# Reshaping a minibinder against a Glycomyces PIN domain protein

The target was a PIN domain-containing protein from Glycomyces, of which the sequence here may be a single domain.

Target sequence: MSRRIVVDTCVVTSAGFEKEQEHPRSRNCREFLYSLRELKHRVVMSVELAAEWRNHRNRFGLTWLSSMQQKGRVVWVEDNASLRDAIFELIEDLVDEEVLSARGRDAIEKDILLIIAAQNSDRILASLDRTLKSLLKLIAHRSPEVHSLVWIDPDPDCRSGVDAKDVISWMQRGAKVGDRVCLGRED

The starting design was a helical minibinder of 89 residues.

Starting sequence: MKKEDKEELIEEVEDLLFDIFIKIFKENKPTEEAQQVFHFFFATIDSLDNYTPKELRKMIKALKKILNSPDFLKAFEKFIKKFRKEKKK

In silico complex, binder last:
Amino acid sequence: MSRRIVVDTCVVTSAGFEKEQEHPRSRNCREFLYSLRELKHRVVMSVELAAEWRNHRNRFGLTWLSSMQQKGRVVWVEDNASLRDAIFELIEDLVDEEVLSARGRDAIEKDILLIIAAQNSDRILASLDRTLKSLLKLIAHRSPEVHSLVWIDPDPDCRSGVDAKDVISWMQRGAKVGDRVCLGRED
Amino acid sequence: MKKEDKEELIEEVEDLLFDIFIKIFKENKPTEEAQQVFHFFFATIDSLDNYTPKELRKMIKALKKILNSPDFLKAFEKFIKKFRKEKKK
Repeated sequence: MSRRIVVDTCVVTSAGFEKEQEHPRSRNCREFLYSLRELKHRVVMSVELAAEWRNHRNRFGLTWLSSMQQKGRVVWVEDNASLRDAIFELIEDLVDEEVLSARGRDAIEKDILLIIAAQNSDRILASLDRTLKSLLKLIAHRSPEVHSLVWIDPDPDCRSGVDAKDVISWMQRGAKVGDRVCLGRED
Repeated sequence: MKKEDKEELIEEVEDLLFDIFIKIFKENKPTEEAQQVFHFFFATIDSLDNYTPKELRKMIKALKKILNSPDFLKAFEKFIKKFRKEKKK
């Protein structure tokens, strides 16, 4: 079954390294993006995501996105001001309670566009940003929309020898959100 | 002209194309016409390496005019038609 996947631009930037001796992260991100396309999944776009692509693009990323568009696999989603406002209110409450730092608030606010895009699609977010993941886990018990997100990391930990095979296998089986632990249930 | 200078021109064209693309989506929901514009947008980006610096500077001027046009969708369609004619050689 085809799924709509939100791709953080850090995955695309990492995939686009042109050096012959590439870091395993670059290889894992590139294999993830190629597998996403080969397995006929779709990539999510929004006004906010397009702005991120404008600012963080490389040649590989543009070529990949162009091929997805030509295959009819770019899905556009709209903003959700109600959800954004609700999460911002929650974040301010958590800062007042000293659960979340002001820097943590700013980090979530910067990347709220990813959360909104995922919620307006299939709740799947691919990203390398482990700091953001940790911050979102702090707020997940108070936000059903954050709780339900399925976070996938194409490069989980190259130091332990783990690679993108788990994510690719999950995509081969149809990228079912029920087959992975959501952010609210991760340890 | 140096490789570095052409790369900067390509990046500026890409920036302007993304700006037009974002503006089209904000002002219009995806329609059949918008889908055709999306296809030509990406085809243009894929071919930018084939343009000379002089051609890229001409594109930059044209794209800036489109962004400032009161009817930018019509202006962009006109640009695409002119661009397609120049590429048919």

The site on the target spanned helical residues from V47 to Q70, the strand residues M45, V74 and W76, and the loop residues R57 and E78. The binder met it with helices 1 and 2. Every structure and outcome described here came from computational prediction, not from measurement. Each step was compared with the parent sequence, the best design up to that point.

## Step 1: D15Q, I22M and H39N

The substitutions D15Q, I22M and H39N were predicted to weaken binding. In helix 1, D15 had formed a salt bridge with target R57, and I22 had rested on target A50 and A51. H39, in helix 2, had only grazed target Q69 and Q70. The variant could not be placed reliably, so the lost charge was only one possible cause. The starting design remained the parent.

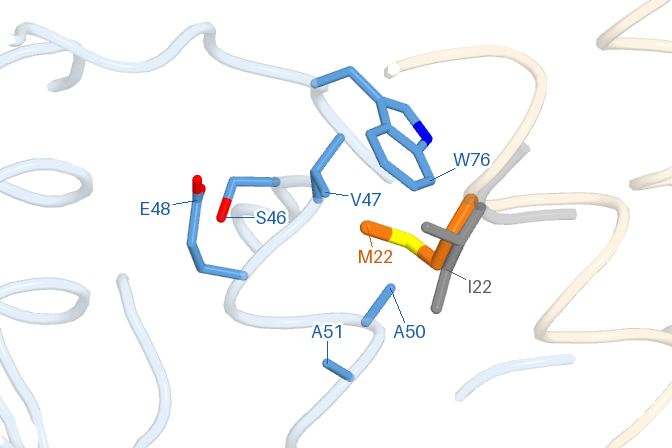
I22M near target V47, A50 and A51, overlaid on the parent's pose, with the old side chain gray, the new one orange and target residues blue. Here and below, any dashes link polar atoms that lie close in one sampled model; the text counts only contacts that most of the models share.

## Step 2: D15P and F42H

Carrying D15P and F42H, the design was expected to bind more weakly, and was set aside. Proline removed the charge facing target R57 and tends to disrupt helices. Histidine put a polar ring in helix 2 where F42 had covered target L65, S66 and Q69. With no dependable pose, either could have been responsible.

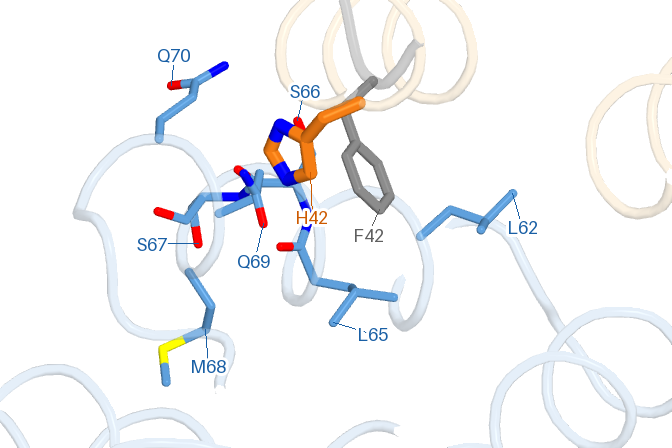
F42H near target L65, S66 and Q69, overlaid on the parent's pose.

## Step 3: F25Y, P30L and A62S

With F25Y, P30L and A62S, predicted binding stayed about the same. Y25 lay against target V47 and W76, as phenylalanine had at that helix 1 position. In the following loop, L30 leaned on target W76, which proline had only brushed. Binder position 62, in helix 3, made no lasting target contact either way. The parent was retained.

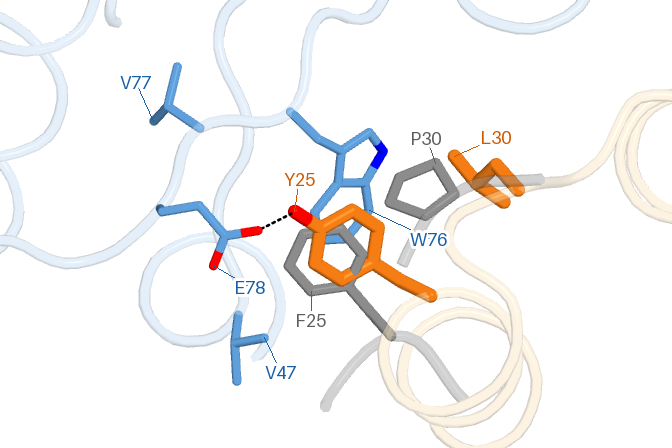
F25Y and P30L with target V47, W76, V77 and E78.

## Step 4: E11F and A43L

Together, E11F and A43L strengthened the modelled interface. Position 11, in helix 1, kept its backbone hydrogen bond to target R57, and the new ring also packed against that arginine, a favorable pairing for an aromatic side chain. In helix 2, L43 just reached target Q70, whereas alanine had made no steady contact. Their contributions could not be separated, and both entered the parent sequence.

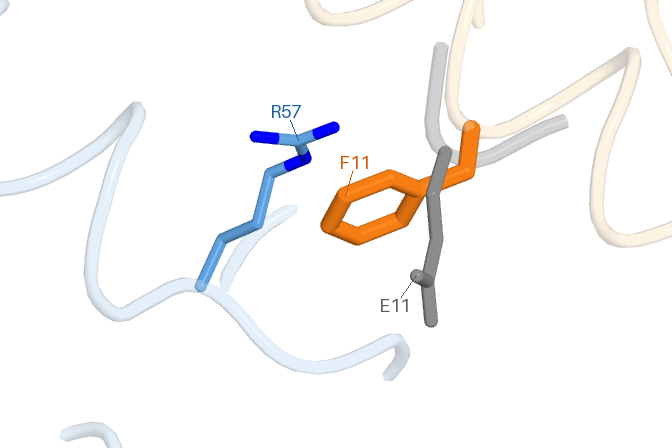
E11F beside target R57.

## Step 5: D19E, F25H and P30L

The combination of D19E, F25H and P30L was predicted to bind less well than the parent, and was dropped. In helix 1, E19 kept the salt bridge to target R54 but lost aspartate's packing against it. H25 added a hydrogen bond to target W76, while L30 grazed target Q69 where proline had grazed E78. The binder shifted, and its F38 left target W76, a loss that may have outweighed the new polar contacts.

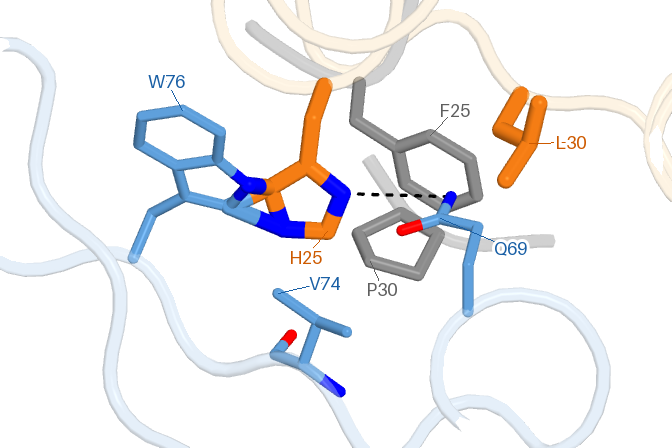
F25H and P30L with target Q69, V74 and W76, with the parent overlaid on the new pose.

## Step 6: F18W and F42Y

With F18W and F42Y, the design was expected to be a much weaker binder. F18, in helix 1, had nestled against target W53, R54 and L62, and F42 against target L62, L65, S66 and Q69. Both replacements were larger and carried a polar group, which these surfaces may not have accommodated, but no reliable pose emerged to show it. Neither was kept.

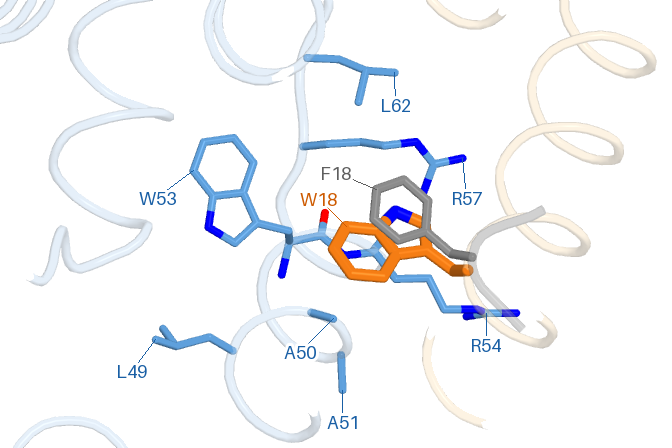
F18W near target W53, R54 and L62, overlaid on the parent's pose.

## Step 7: F21I

On its own, F21I was predicted to strengthen binding. This helix 1 position touched target W76 both before and after, and binder K29 gained a contact with target E78. The smaller, branched side chain may have let the neighboring part of the binder settle closer while keeping a hydrophobic contact with the tryptophan. F21I joined the parent sequence.

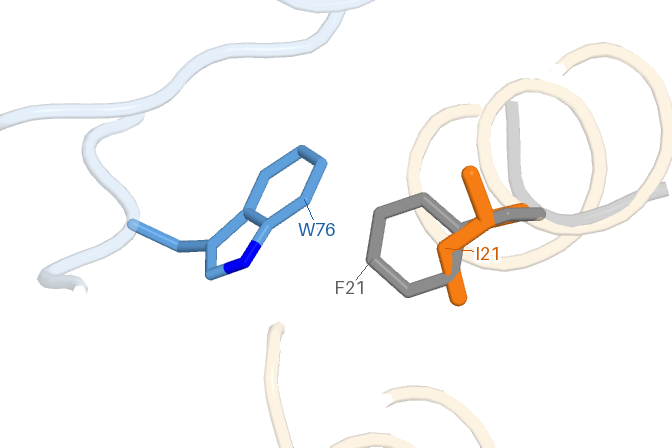
F21I against target W76.

## Step 8: F25H and K26L

The pair F25H and K26L weakened the modelled interface. H25 still met target W76, and L26 met target V47 as lysine had. The losses lay just beyond them, where binder K29 left target E78 and P30 left target W76. This suggested a looser fit around the loop, without showing which substitution caused it. The parent stayed unchanged.

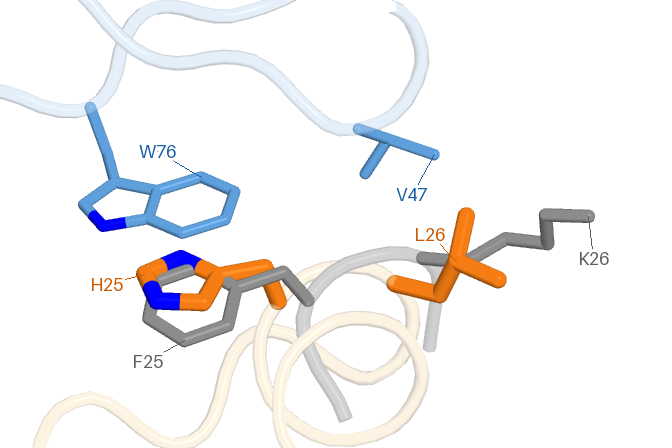
F25H and K26L with target V47 and W76.

## Step 9: F18Y, F38T and L43Q

Predicted binding fell far below the parent's with F18Y, F38T and L43Q, and all were discarded. Y18 made hydrogen bonds to the backbone of target A50 and R54 but no longer touched target R57. In helix 2, F38 had spanned target Q69, V74 and W76, whereas threonine only skimmed target S66, and Q43 lost the light contact with target Q70. The binder moved, taking I22 off target A50 and A51. New hydrogen bonds apparently could not repay the lost hydrophobic packing.

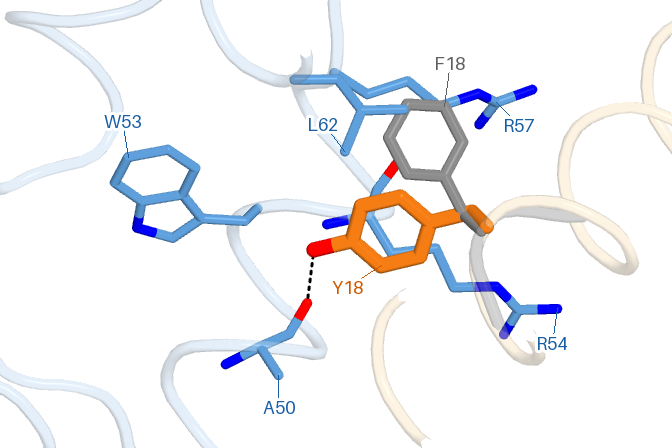
F18Y with target A50, W53, R54, R57 and L62, with the parent overlaid on the new pose.

## Step 10: F11Y, Q35W and D49W

Carrying F11Y, Q35W and D49W, the design was expected to bind more weakly. Y11 reproduced phenylalanine's contacts with target R57. In helix 2, W35 packed against target W76, which glutamine had scarcely reached, but binder P30 lost its contact there. W49 gave up aspartate's salt bridge to target R59 and found no steady partner. The added bulk probably did not offset these losses, and the parent was kept.

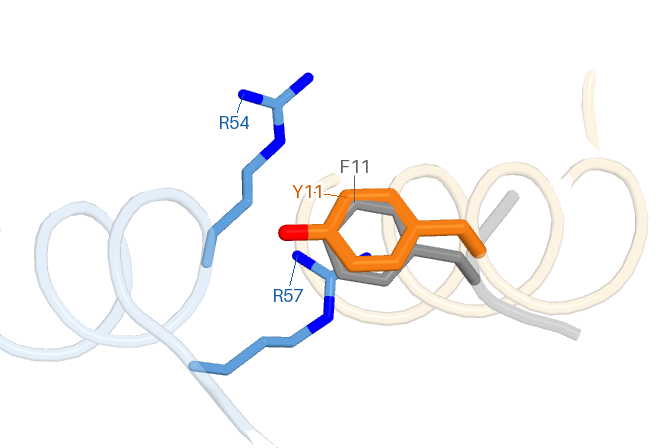
F11Y with target R54 and R57.

## Step 11: F25Y and K26E

F25Y with K26E was predicted to weaken binding sharply, and neither was adopted. F25 had contacted target W76 and K26 target V47, but the variant had no trustworthy pose. Tyrosine had been tolerated in step 3, so suspicion fell on the charge reversal at position 26, although the parent and the accompanying substitutions differed.

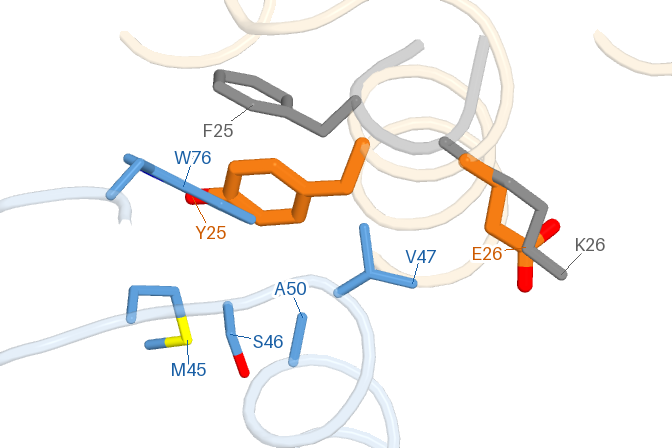
F25Y and K26E near target V47 and W76, overlaid on the parent's pose.

## Step 12: F25H, F42I and F72D

The set F25H, F42I and F72D strengthened the modelled interface. H25 kept the contact with target W76. I42 held on to target L65 and S66, gave up Q69 and gained a backbone hydrogen bond to S66. Position 72, in helix 4, had no steady target contact as either residue.

Binder H39 lost its packing on target Q70, but E14, P30 and F38 gained packing on target R57, E78 and M45, respectively. The smaller residue at 42 may have let the helices seat more closely, though no substitution was isolated. All three were carried forward, including F25H, which had earlier appeared in variants predicted to be weaker.

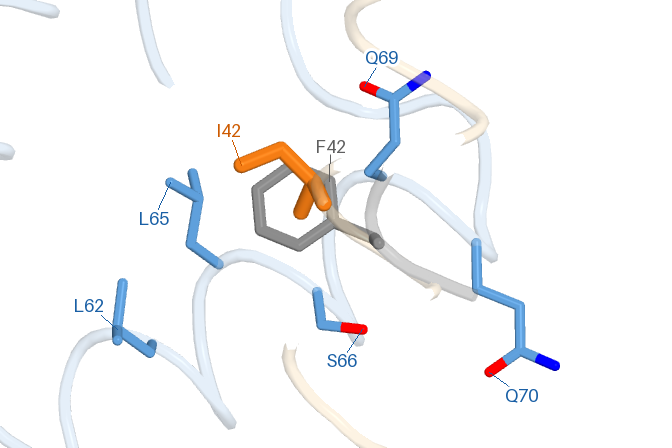
F42I with target L62, L65, S66, Q69 and Q70.

## Step 13: D19E and P30L

With D19E and P30L, predicted binding was far weaker than the parent's. E19 preserved both the packing and the salt bridge with target R54, and L30 reached target W76 and V77 as well as proline's partner, E78. However, binder F38 lost target M45, and H39 lost a hydrogen bond to target Q69. The longer side chains may have unsettled helix 2, and they were not retained.

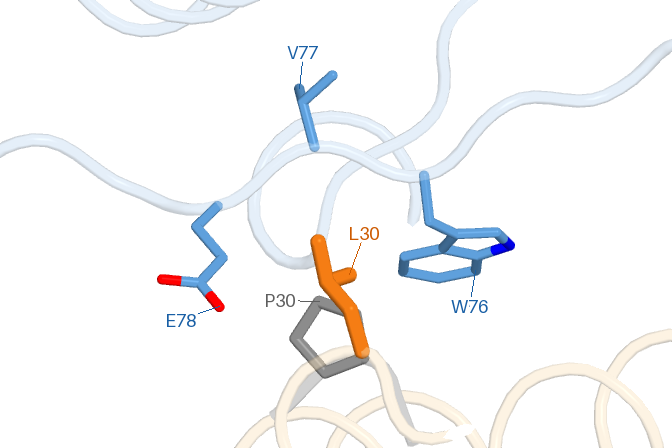
P30L with target W76, V77 and E78.

## Step 14: D46G

D46G was expected to give a weaker binder. The aspartate, in helix 2, had rested against target S66, while glycine made no lasting contact. Glycine also favors helices poorly, so both lost contact and added flexibility could have contributed. D46 stayed.

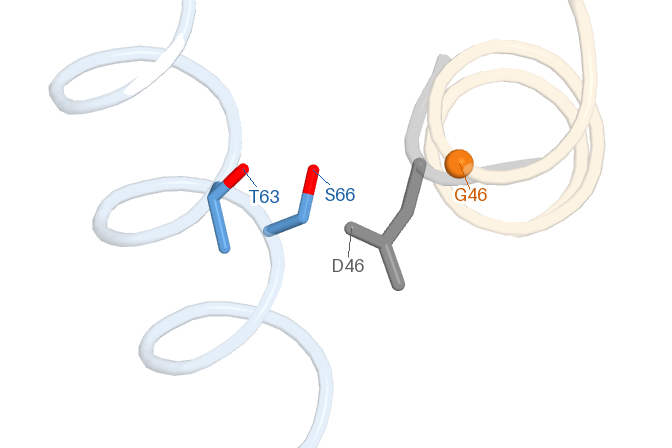
D46G near target T63 and S66.

## Step 15: P30L

Alone, P30L was predicted to weaken binding. Leucine again touched target W76, V77 and E78, and binder D46 gained a hydrogen bond to target Q70. Yet binder I21 left target W76, F38 left target M45, and E14 stopped packing on target R57. Proline's rigidity may have helped position the helices in this parent, even though leucine had been tolerated within the step 3 combination. P30 was kept.

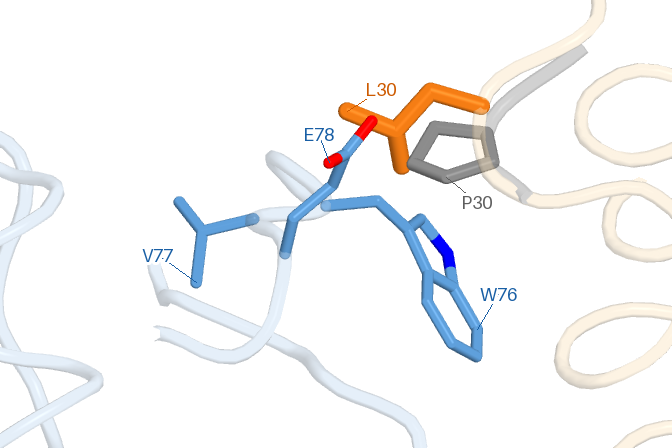
P30L beside target W76, V77 and E78.

## Step 16: T44L

T44L greatly weakened the modelled interface, and was rejected. Neither side chain at this helix 2 position made steady contact with the target, so direct contacts did not explain the result. The pose shifted, costing binder F11 its backbone hydrogen bond to target R57 and D15 its salt bridge to target R54. Leucine may have altered the packing within the binder itself.

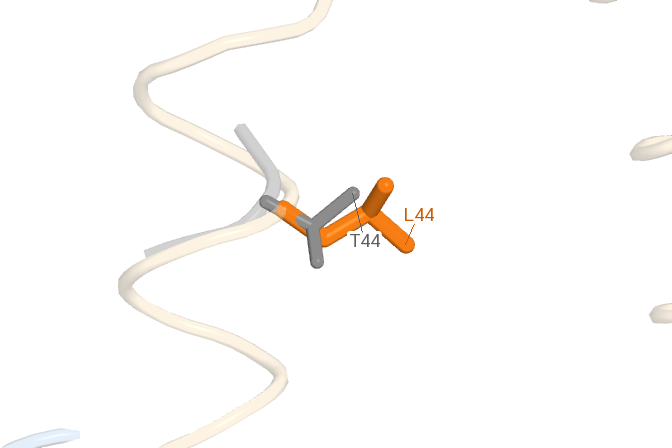
T44L, with the parent overlaid on the new pose and no target residue close enough to draw.

## Step 17: D19E

With D19E alone, predicted binding was weaker than the parent's. Glutamate kept the salt bridge and packing with target R54, but binder D15 stopped packing on that arginine, and I21 and F38 lost target W76 and M45, respectively. The extra methylene may have nudged the binder out of register despite the unchanged charge. D19 was retained. D19E and P30L had thus each been unfavorable separately, consistent with their larger joint penalty in step 13.

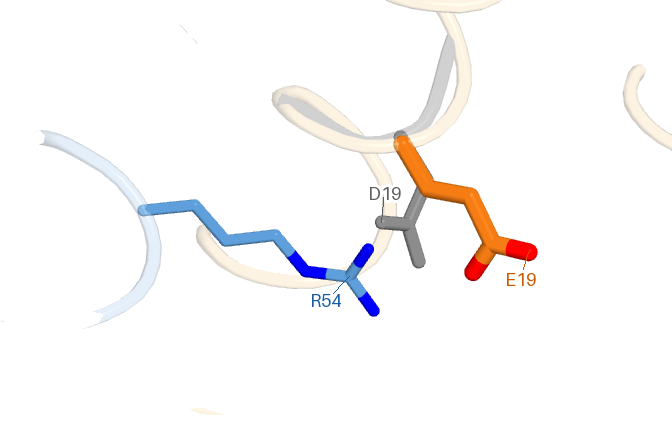
D19E beside target R54.

## The resulting design

The best design was that of step 12, carrying E11F, F21I, F25H, F42I, A43L and F72D. It was predicted to bind far better than the starting design, with a confidently modelled interface.

Final sequence: MKKEDKEELIFEVEDLLFDIIIKIHKENKPTEEAQQVFHFFILTIDSLDNYTPKELRKMIKALKKILNSPDDLKAFEKFIKKFRKEKKK

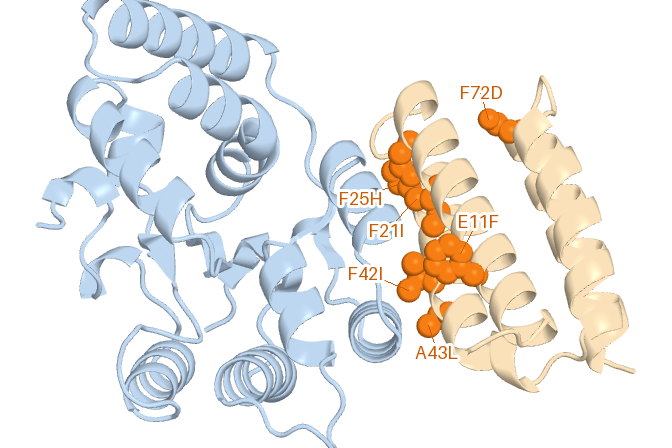
The final complex, with the target pale blue, the binder pale orange and the side chains that differ from the start shown as orange spheres.

## What this target wanted from a binder

Around target R54 and R57, the predictions favored a mix of acidic and aromatic side chains on binder helix 1. E14, D15 and D19 supplied salt bridges, with the short aspartate preferred at 19. F11 lay against target R57, and F18 against target W53, R54 and L62.

Elsewhere they favored hydrophobic side chains of fitting size. Binder I21 suited target W76 better than phenylalanine did, and shared it with H25 and F38, while I22 covered target A50 and A51. On helix 2, I42 and I45 met target L65 and L62, respectively, and H39 and D46 faced the polar target residues Q69 and S66. Support for F11, H25, I42, L43 and D72 came only from combinations.

The predictions argued against glutamate at binder position 19, leucine at 30 or 44, and glycine at 46. Less directly, they discouraged removing the charge at 15, reversing it at 26, or placing more polar side chains at 18, 38 and 42. A new local contact was worth pursuing only when the rest of the modelled interface stayed seated.